The target is the Mu-like prophage protein gp16 from Rhodobacterales.

Target sequence: MTISTNQLKLLWTAKTKVRLKDDDFRVALIHLTGCTSTKELDTDGFDVMMGLMEWMGFNPVSAHGPNYGDRPGMASFRQIEFIRTLWHEYTGGKAGEDELNKWLLSKWKLSSLRFLRADKAGKVITALKVMKSRAA

Starting minibinder: MSSLRERVLEFFRRIIARPAETPRERRLREWAEQALRAVEDGDPSLIRPSDPPGRRFVERLLRFLRRRQ

This is the structural model for those sequences.
């Protein structure tokens, strides 16, 4: 089943935002999915191409999504994902977003990752790395 | 699907072989090196933990390759 018009538009938006040249995009499409046109993509091939775009820096979520989008001055999508990964590893998967928010409020005076600024994101990451290493 | 797997590996090898003169180009080469190893070994955990999008990409790519076999 080929992907929808909205999925095609999202992929082209992502390509534009990561500033990937048309030739490089075409090479990636052929080599990674075997398709010669984005119109040939099925859901699995679309997921691969979107994964590449995200890896290259495309932030696929809106400002209202769980990773809060690309907001100037705030923690990046990559930093937010890394914090969640460290929290998961530190807690052994036994503590979720509610527990993370309590920790953020207690230690950082933040009600959620939504409000984490870029200049503090590195400090939060470092703190979690230390906590994780001492709990190992 | 060995031909698709070989195309995927070649994609990353082409990026690695390019001259990397800017910081963005160096970062891209580093990403491609990680991805190549992860795909060759079938192990997404070889992507640095500081790069969750890279891990997800490799996981999707490995799943895609398995489905084409």
């Amino acid at each position: 089943m080929t992907i929808s018009t909205n999925q095609l538009k999202l992929l082209w938006t992502a390509k534009t935002k990561v500033r990937l040249k048309d030739d490089d995009f075409r090479v990636a499409l052929i080599h990674l999915t075997g398709c010669t046109s984005t119109k040939e993509l099925d859901t699995d091939g679309f997921d691969v191409m979107m994964g590449l775009m995200e890896w290259m820096g495309f932030n696929p979520v809106s400002a209202h999504g769980p990773n809060y989008g690309d907001r100037p001055g705030m923690a990046s999508f990559r930093q937010i994902e890394f914090i969640r990964t460290l929290w998961h590893e530190y807690t052994g998967g036994k503590a979720g977003e509610d527990e993370l928010n309590k920790w953020l409020l207690s230690k950082w005076k933040l009600s959620s990752l939504r409000f984490l600024r870029a200049d503090k994101a590195g400090k939060v990451i470092t703190a979690l790395k230390v906590m994780k290493s001492r709990a190992a | 699907m060995s031909s698709l797997r070989e195309r995927v590996l070649e994609f990353f090898r082409r990026i690695i072989a390019r001259p990397a003169e800017t910081p963005r180009e160096r970062r891209l080469r580093e990403w491609a090196e990680q991805a190549l190893r992860a795909v060759e070994d079938g192990d997404p955990s070889l992507i640095r933990p500081s790069d969750p999008p890279g891990r997800r990409f490799v996981e999707r790519l490995l799943r895609f390759l398995r489905r084409r076999q």

All structures and outcomes here come from computational prediction, and none has been tested experimentally.

Trial 1 is Phe12Val + Ser50Asp + Arg60Gln. In the starting binder, Phe12 grazes target Trp55 and Ser50 has no lasting contact. Arg60 lies against target Asp47 and Gly51, hydrogen bonds to the Asp47 backbone and forms a salt bridge with Glu54. Computed binding goes down sharply, and the variant has no reliable placement on the target. Gln gives up the salt bridge, but the smaller Val could also disturb the binder's own packing, so the cause is open.

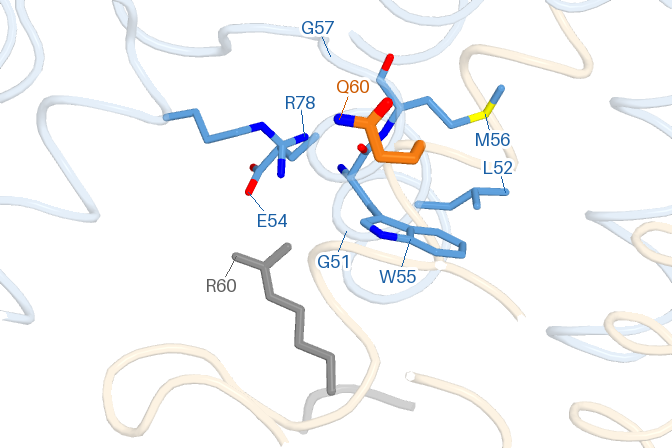
Arg60Gln near target Gly51, Glu54 and Trp55, with the old side chain in gray, the new one in orange and target residues in blue. In every panel, a dashed line is a polar contact in that particular model; the description keeps to bonds found in a majority of the models.

Trial 2 tries Glu10Lys + Ala35Asp + Phe57Tyr. Glu10 rests on target His31, Ala35 on target Trp55, and Phe57 sits among the target's Leu32, Val48, Gly51, Leu52 and Trp55. The variant is a much poorer predicted binder, with no dependable pose. Both the Tyr hydroxyl and the Asp carboxylate would bring polar atoms to a greasy surface, a plausible cost, though neither is tested alone.

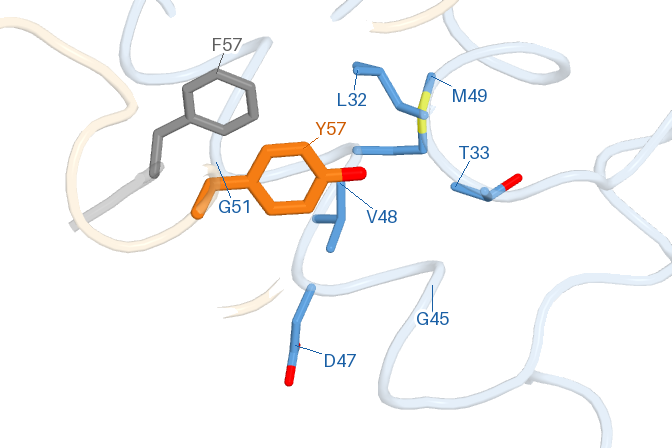
Phe57Tyr among target Leu32, Val48 and Gly51.

Trial 3 is Arg60Leu by itself, replacing the side chain that reaches target Asp47, Gly51 and Glu54. Computed binding is essentially unchanged, and the starting design remains the incumbent. Leu60 touches only Asp47. Elsewhere, binder Trp31 loses target Met56, and binder Ala35 and Asp51 lose target Trp55. Arg60's polar bonds appear dispensable, so their loss is probably not the whole explanation for trial 1.

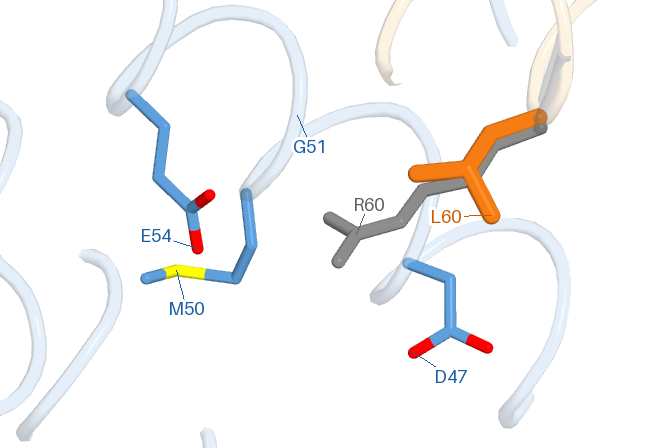
Arg60Leu beside target Asp47, Gly51 and Glu54.

Trial 4 combines Leu4Phe + Glu10Lys + Phe64Asp. Leu4 leans on target Thr33, Glu10 on target His31, and Phe64 covers target Thr33, Asp44, Gly45 and Val48. This comes out far behind in the prediction, and no convincing complex forms. Asp64 would put a negative charge beside target Asp44, making repulsion one candidate. Glu10Lys, shared with trial 2, is another.

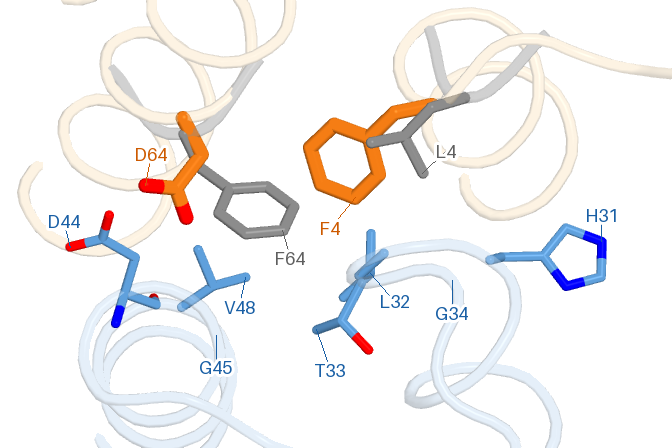
Phe64Asp and Leu4Phe near target Thr33, Asp44 and Val48.

In trial 5 the substitutions are Arg14Trp + Arg24Asn + Ala32Lys. Arg14 only brushes target His31, Arg24 hydrogen bonds to the backbone of target Val18, and Ala32 just reaches target Trp55. Computed binding goes down a long way, leaving the pose uncertain. Such light contacts explain little, and the trouble may lie within the binder's own helices.

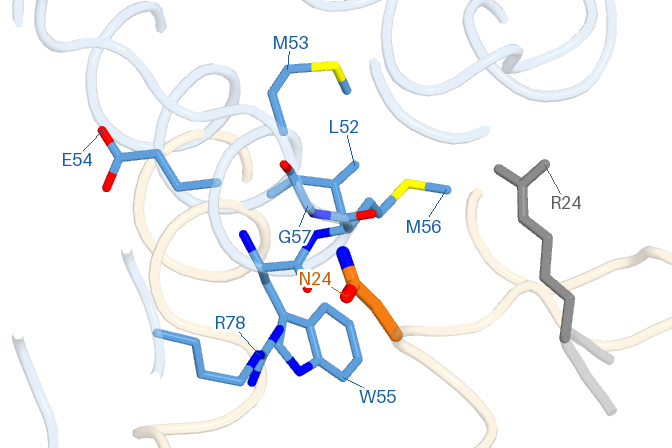
Arg24Asn with target Trp55, Met56 and Arg78.

Trial 6 is Phe12Met + Arg63Phe + Phe64Asn. Phe12 is at the fringe of target Trp55, Arg63 pairs with target Asp47, and Phe64 spans the target patch from Thr33 to Val48. The result is a far poorer predicted binder that finds no settled position. Phe63 cannot keep the salt bridge and would face an acidic surface, but its effect cannot be separated from the other two.

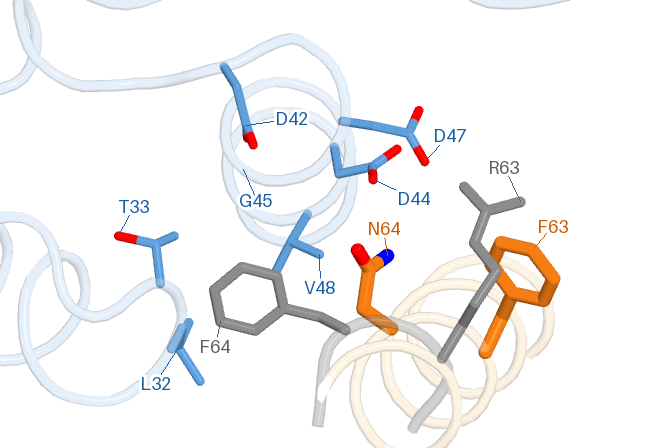
Phe64Asn and Arg63Phe near target Asp44, Asp47 and Val48.

Trial 7 brings Leu4Tyr + Arg56Glu + Arg63Leu. Leu4 contacts target Thr33, while Arg56 forms salt bridges with target Glu54 and Glu81, and Arg63 with target Asp47. In the prediction it comes out well behind, without a trustworthy pose. Removing two positive charges and adding a negative one likely suits these target carboxylates badly, and the bulkier Tyr may contribute.

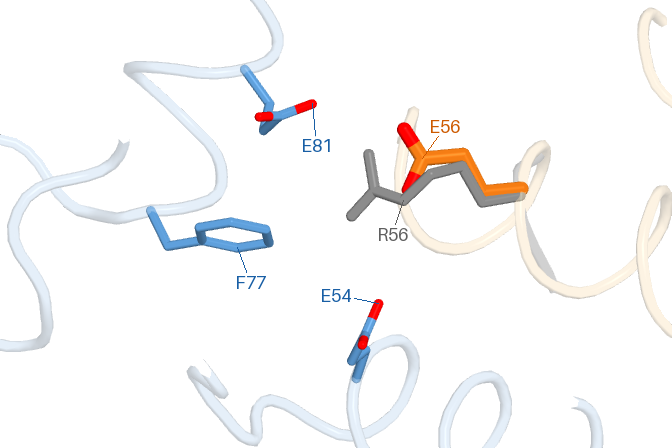
Arg56Glu beside target Glu54, Phe77 and Glu81.

Trial 8 makes one substitution, Trp31Gln, in the binder's second helix, where the indole lies against target Trp55 and Met56. Computed binding goes down steeply, and the binder cannot be placed with any certainty. Gln probably lacks the broad nonpolar face needed to cover those residues, and the ring may also support the binder's fold.

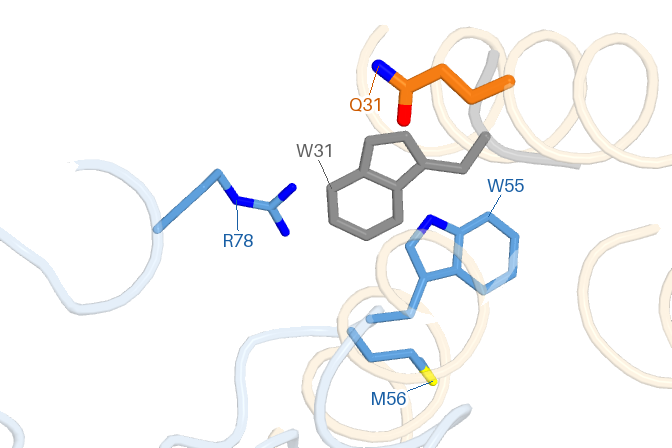
Trp31Gln next to target Trp55 and Met56.

Trial 9 takes Phe64Asn alone, replacing the third-helix ring that covers target Thr33, Asp44, Gly45 and Val48. Computed binding goes up, and this design becomes the incumbent.

Asn64 keeps the contacts with Asp44 and Val48. Binder Leu28 now meets target Trp55, and binder Arg60 meets target Val48. Meanwhile, binder Arg24 loses its bond to target Val18, Trp31 loses target Met56, and Ala35 loses target Trp55. A small, neutral polar group may suit this acidic edge better than a ring and let the binder settle differently. The result also points to Phe12Met or Arg63Phe as the problem in trial 6.

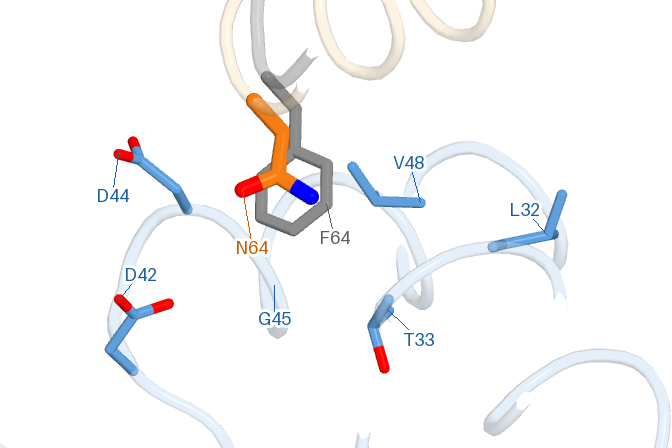
Phe64Asn near target Thr33, Asp44 and Val48.

Trial 10, built on the Asn64 design, is Trp31Asp. Binder Trp31 at this stage touches only target Trp55. The variant is a much poorer predicted binder, and its docking is unresolved. A short, charged side chain presumably cannot replace the packing between the indoles, which fits the result with Gln.

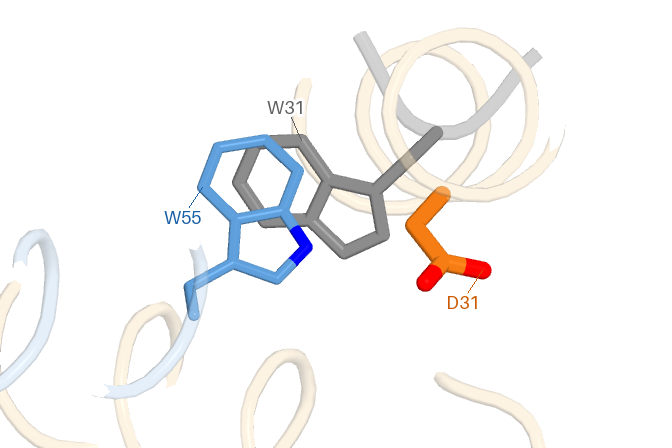
Trp31Asp beside target Trp55.

Trial 11 changes the first helix with Leu4Ala + Phe11His + Arg14Ile. Leu4 touches target Thr33, Phe11 nestles against target Ala28, His31 and Leu32, and Arg14 skims target Val27 and His31. It comes out far behind the incumbent in the prediction, with no credible pose. Ala and His both reduce nonpolar surface at contact positions, which could explain the drop, though the three effects are entangled.

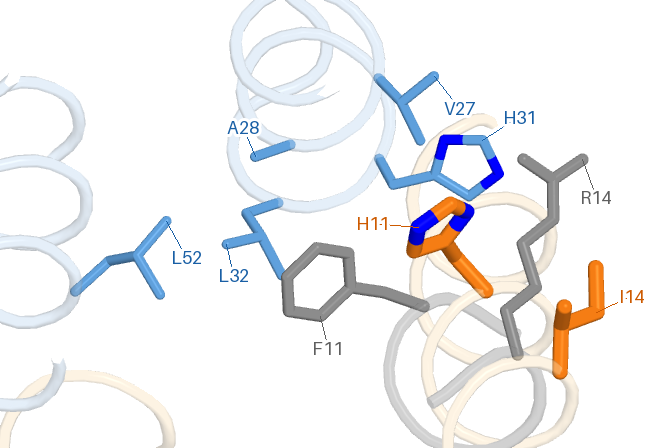
Phe11His and Arg14Ile near target Val27, Ala28, His31 and Leu32.

Trial 12 is Arg14Tyr + Arg60Asn + Arg63Lys. Arg14 has slight contact with target Val27 and His31. Arg60 runs along target Asp47, Val48 and Gly51, bonding to the Asp47 backbone, and Arg63 now bridges target Asp44 and Asp47. Computed binding goes down heavily, and no firm pose emerges. Asn is short and a weak helix former, so it may fail where Leu was tolerated. Lys keeps the charge at 63 but may not span both carboxylates as a guanidinium can.

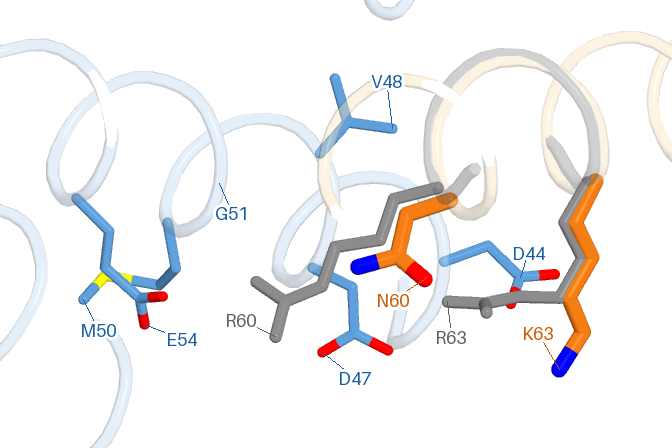
Arg60Asn and Arg63Lys near target Asp44, Asp47 and Val48.

Trial 13 joins Trp31Asp + Arg60Phe + Arg68His. Trp31 rests on target Trp55, Arg60 on target Asp47, Val48 and Gly51, and Arg68 forms a salt bridge with target Asp42. This is a far poorer predicted binder, lacking a reliable pose. Trp31Asp did as much alone, so little can be learned about the other two substitutions.

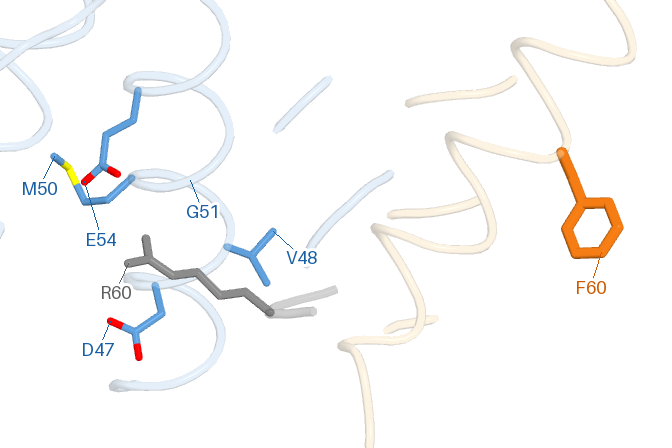
Arg60Phe beside target Asp47, Val48 and Gly51.

Trial 14, Trp31Val, puts a small hydrophobic residue in place of the indole that meets target Trp55. The prediction has it coming out far behind. The binder adopts a different pose, with Val31 against target Leu32. Taken with Gln and Asp, this suggests that position 31 needs size or an aromatic face as well as nonpolar character.

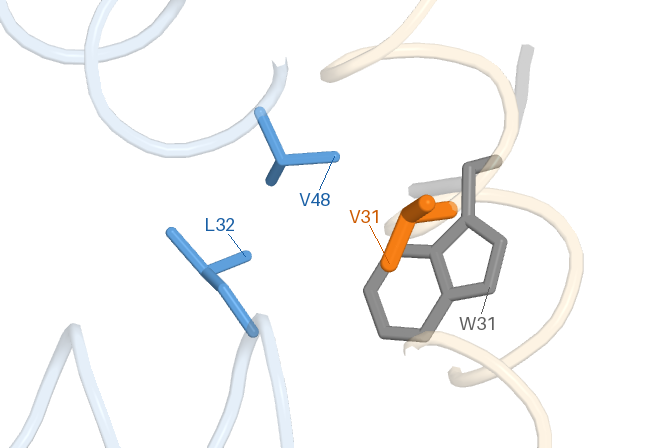
Trp31Val with target Leu32 and Val48.

Trial 15 is Arg56Pro, at a third-helix residue whose salt bridge in the incumbent is to target Glu54. Computed binding goes down by a wide margin. The pose shifts, and Pro56 makes no persistent contact with the target. Besides losing the charge, proline lacks the backbone NH that a helix uses, so it may distort the segment carrying binder Phe57.

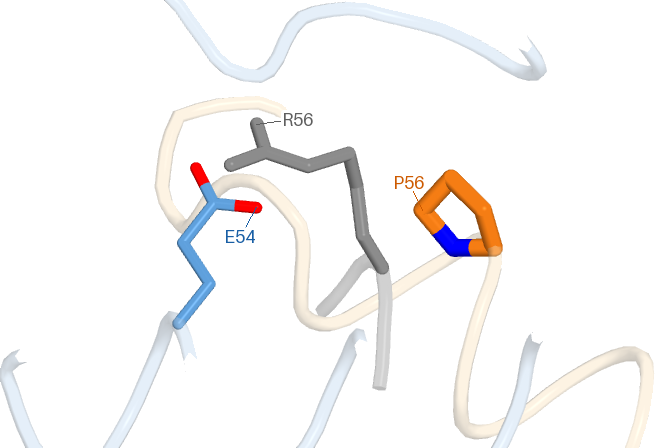
Arg56Pro near target Glu54.

Trial 16 tests Leu61Phe, where the leucine fits against target Leu32 and Val48. The design is a much poorer predicted binder and has no well-defined pose. Since Phe is also hydrophobic, shape is the likely issue: the rigid ring may crowd a snug site.

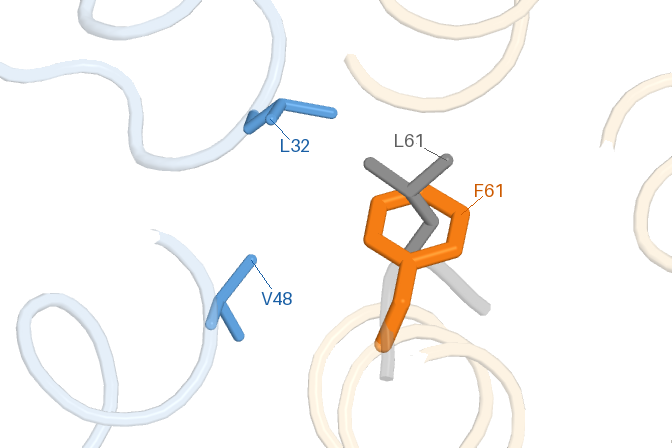
Leu61Phe against target Leu32 and Val48.

Trial 17 is Phe11Gln, replacing the ring that lies on target Ala28, His31 and Leu32. Down goes computed binding, and by a lot, with the binder's position left in doubt. A flexible amide probably covers this patch poorly. That also makes Phe11His a stronger suspect in trial 11.

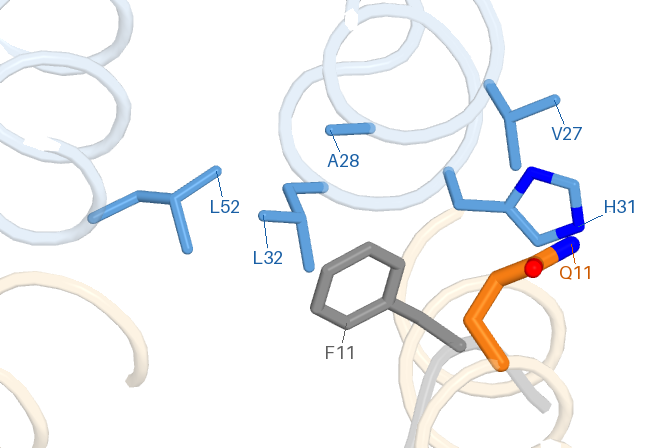
Phe11Gln near target Ala28, His31 and Leu32.

Trial 18 applies Leu61Asn to the side chain seated on target Leu32 and Val48. It comes out well behind in the prediction and yields no believable complex. Asn is near Leu in size, but its amide would find no hydrogen-bond partner in those side chains. Together with Phe61, this implies that both shape and hydrophobicity matter.

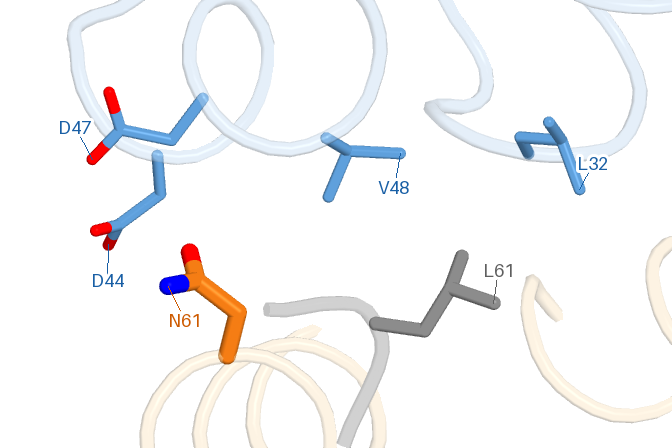
Leu61Asn near target Leu32 and Val48.

Trial 19 is Arg24Lys + Pro53Arg + Arg60Leu. In the incumbent, Arg24 has no stable target contact, and Pro53 only grazes target Glu54 and Trp55. Arg60 touches target Asp47, Val48 and Gly51 and bonds to the Asp47 backbone. The variant is a better predicted binder, and all three substitutions are kept.

Arg53 lies along target Glu54 and Trp55 and hydrogen bonds to Asn59 and to the backbones of Glu54 and Phe58. Leu60 retains target Asp47 and Val48, while Lys24 stays out of contact. Arg53, whose long side chain can reach the target loop, is the likeliest source of the gain, especially as Arg60Leu was neutral in the starting design. No trial isolates it, however.

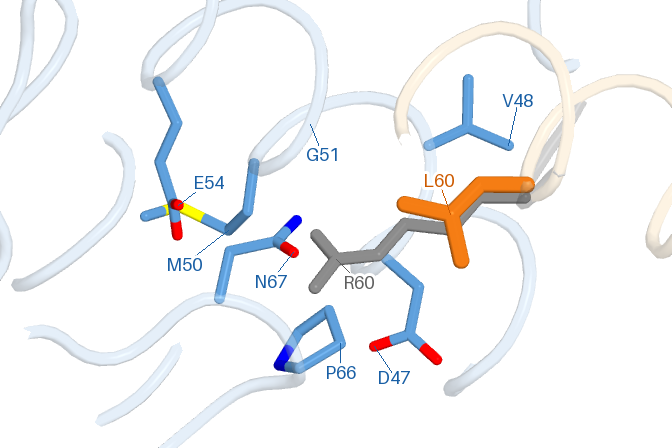
Arg60Leu beside target Asp47, Val48 and Gly51.

The best design overall carries Arg24Lys + Pro53Arg + Arg60Leu + Phe64Asn. It is a far better predicted binder than the start, with a confidently modelled interface.

Final sequence: MSSLRERVLEFFRRIIARPAETPKERRLREWAEQALRAVEDGDPSLIRPSDPRGRRFVELLLRNLRRRQ

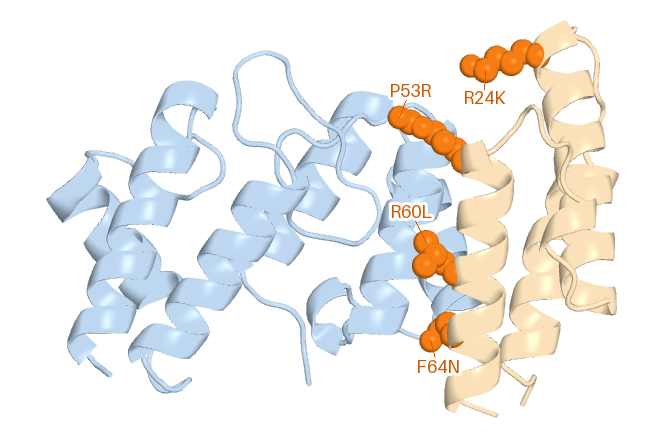
The whole final complex, with the target in pale blue, the binder in pale orange and the side chains that differ from the start as orange spheres.

For this target, the predictions favor a closely fitted hydrophobic center. Binder Phe11 covers target Ala28, His31 and Leu32, binder Leu61 fits against target Leu32 and Val48, and binder Trp31 meets target Trp55. Every replacement tried at these positions lowers computed binding sharply. Binder Phe57 also lies in this center, though it was never changed alone.

Around the center, the predictions favor polar and positive side chains: a small neutral Asn at 64, Arg at 53 reaching target Glu54 through Asn59, and Arg at 63, 67 and 68 facing target Asp42, Asp44 and Asp47. The case for these arginines rests on contacts and combined substitutions. Position 60 accepts either Leu or Arg. The things to avoid are polar residues at 11, 31 and 61, a small side chain at 31, a bulky ring at 61, proline at 56 and, more tentatively, new negative charges facing the target's acidic rim.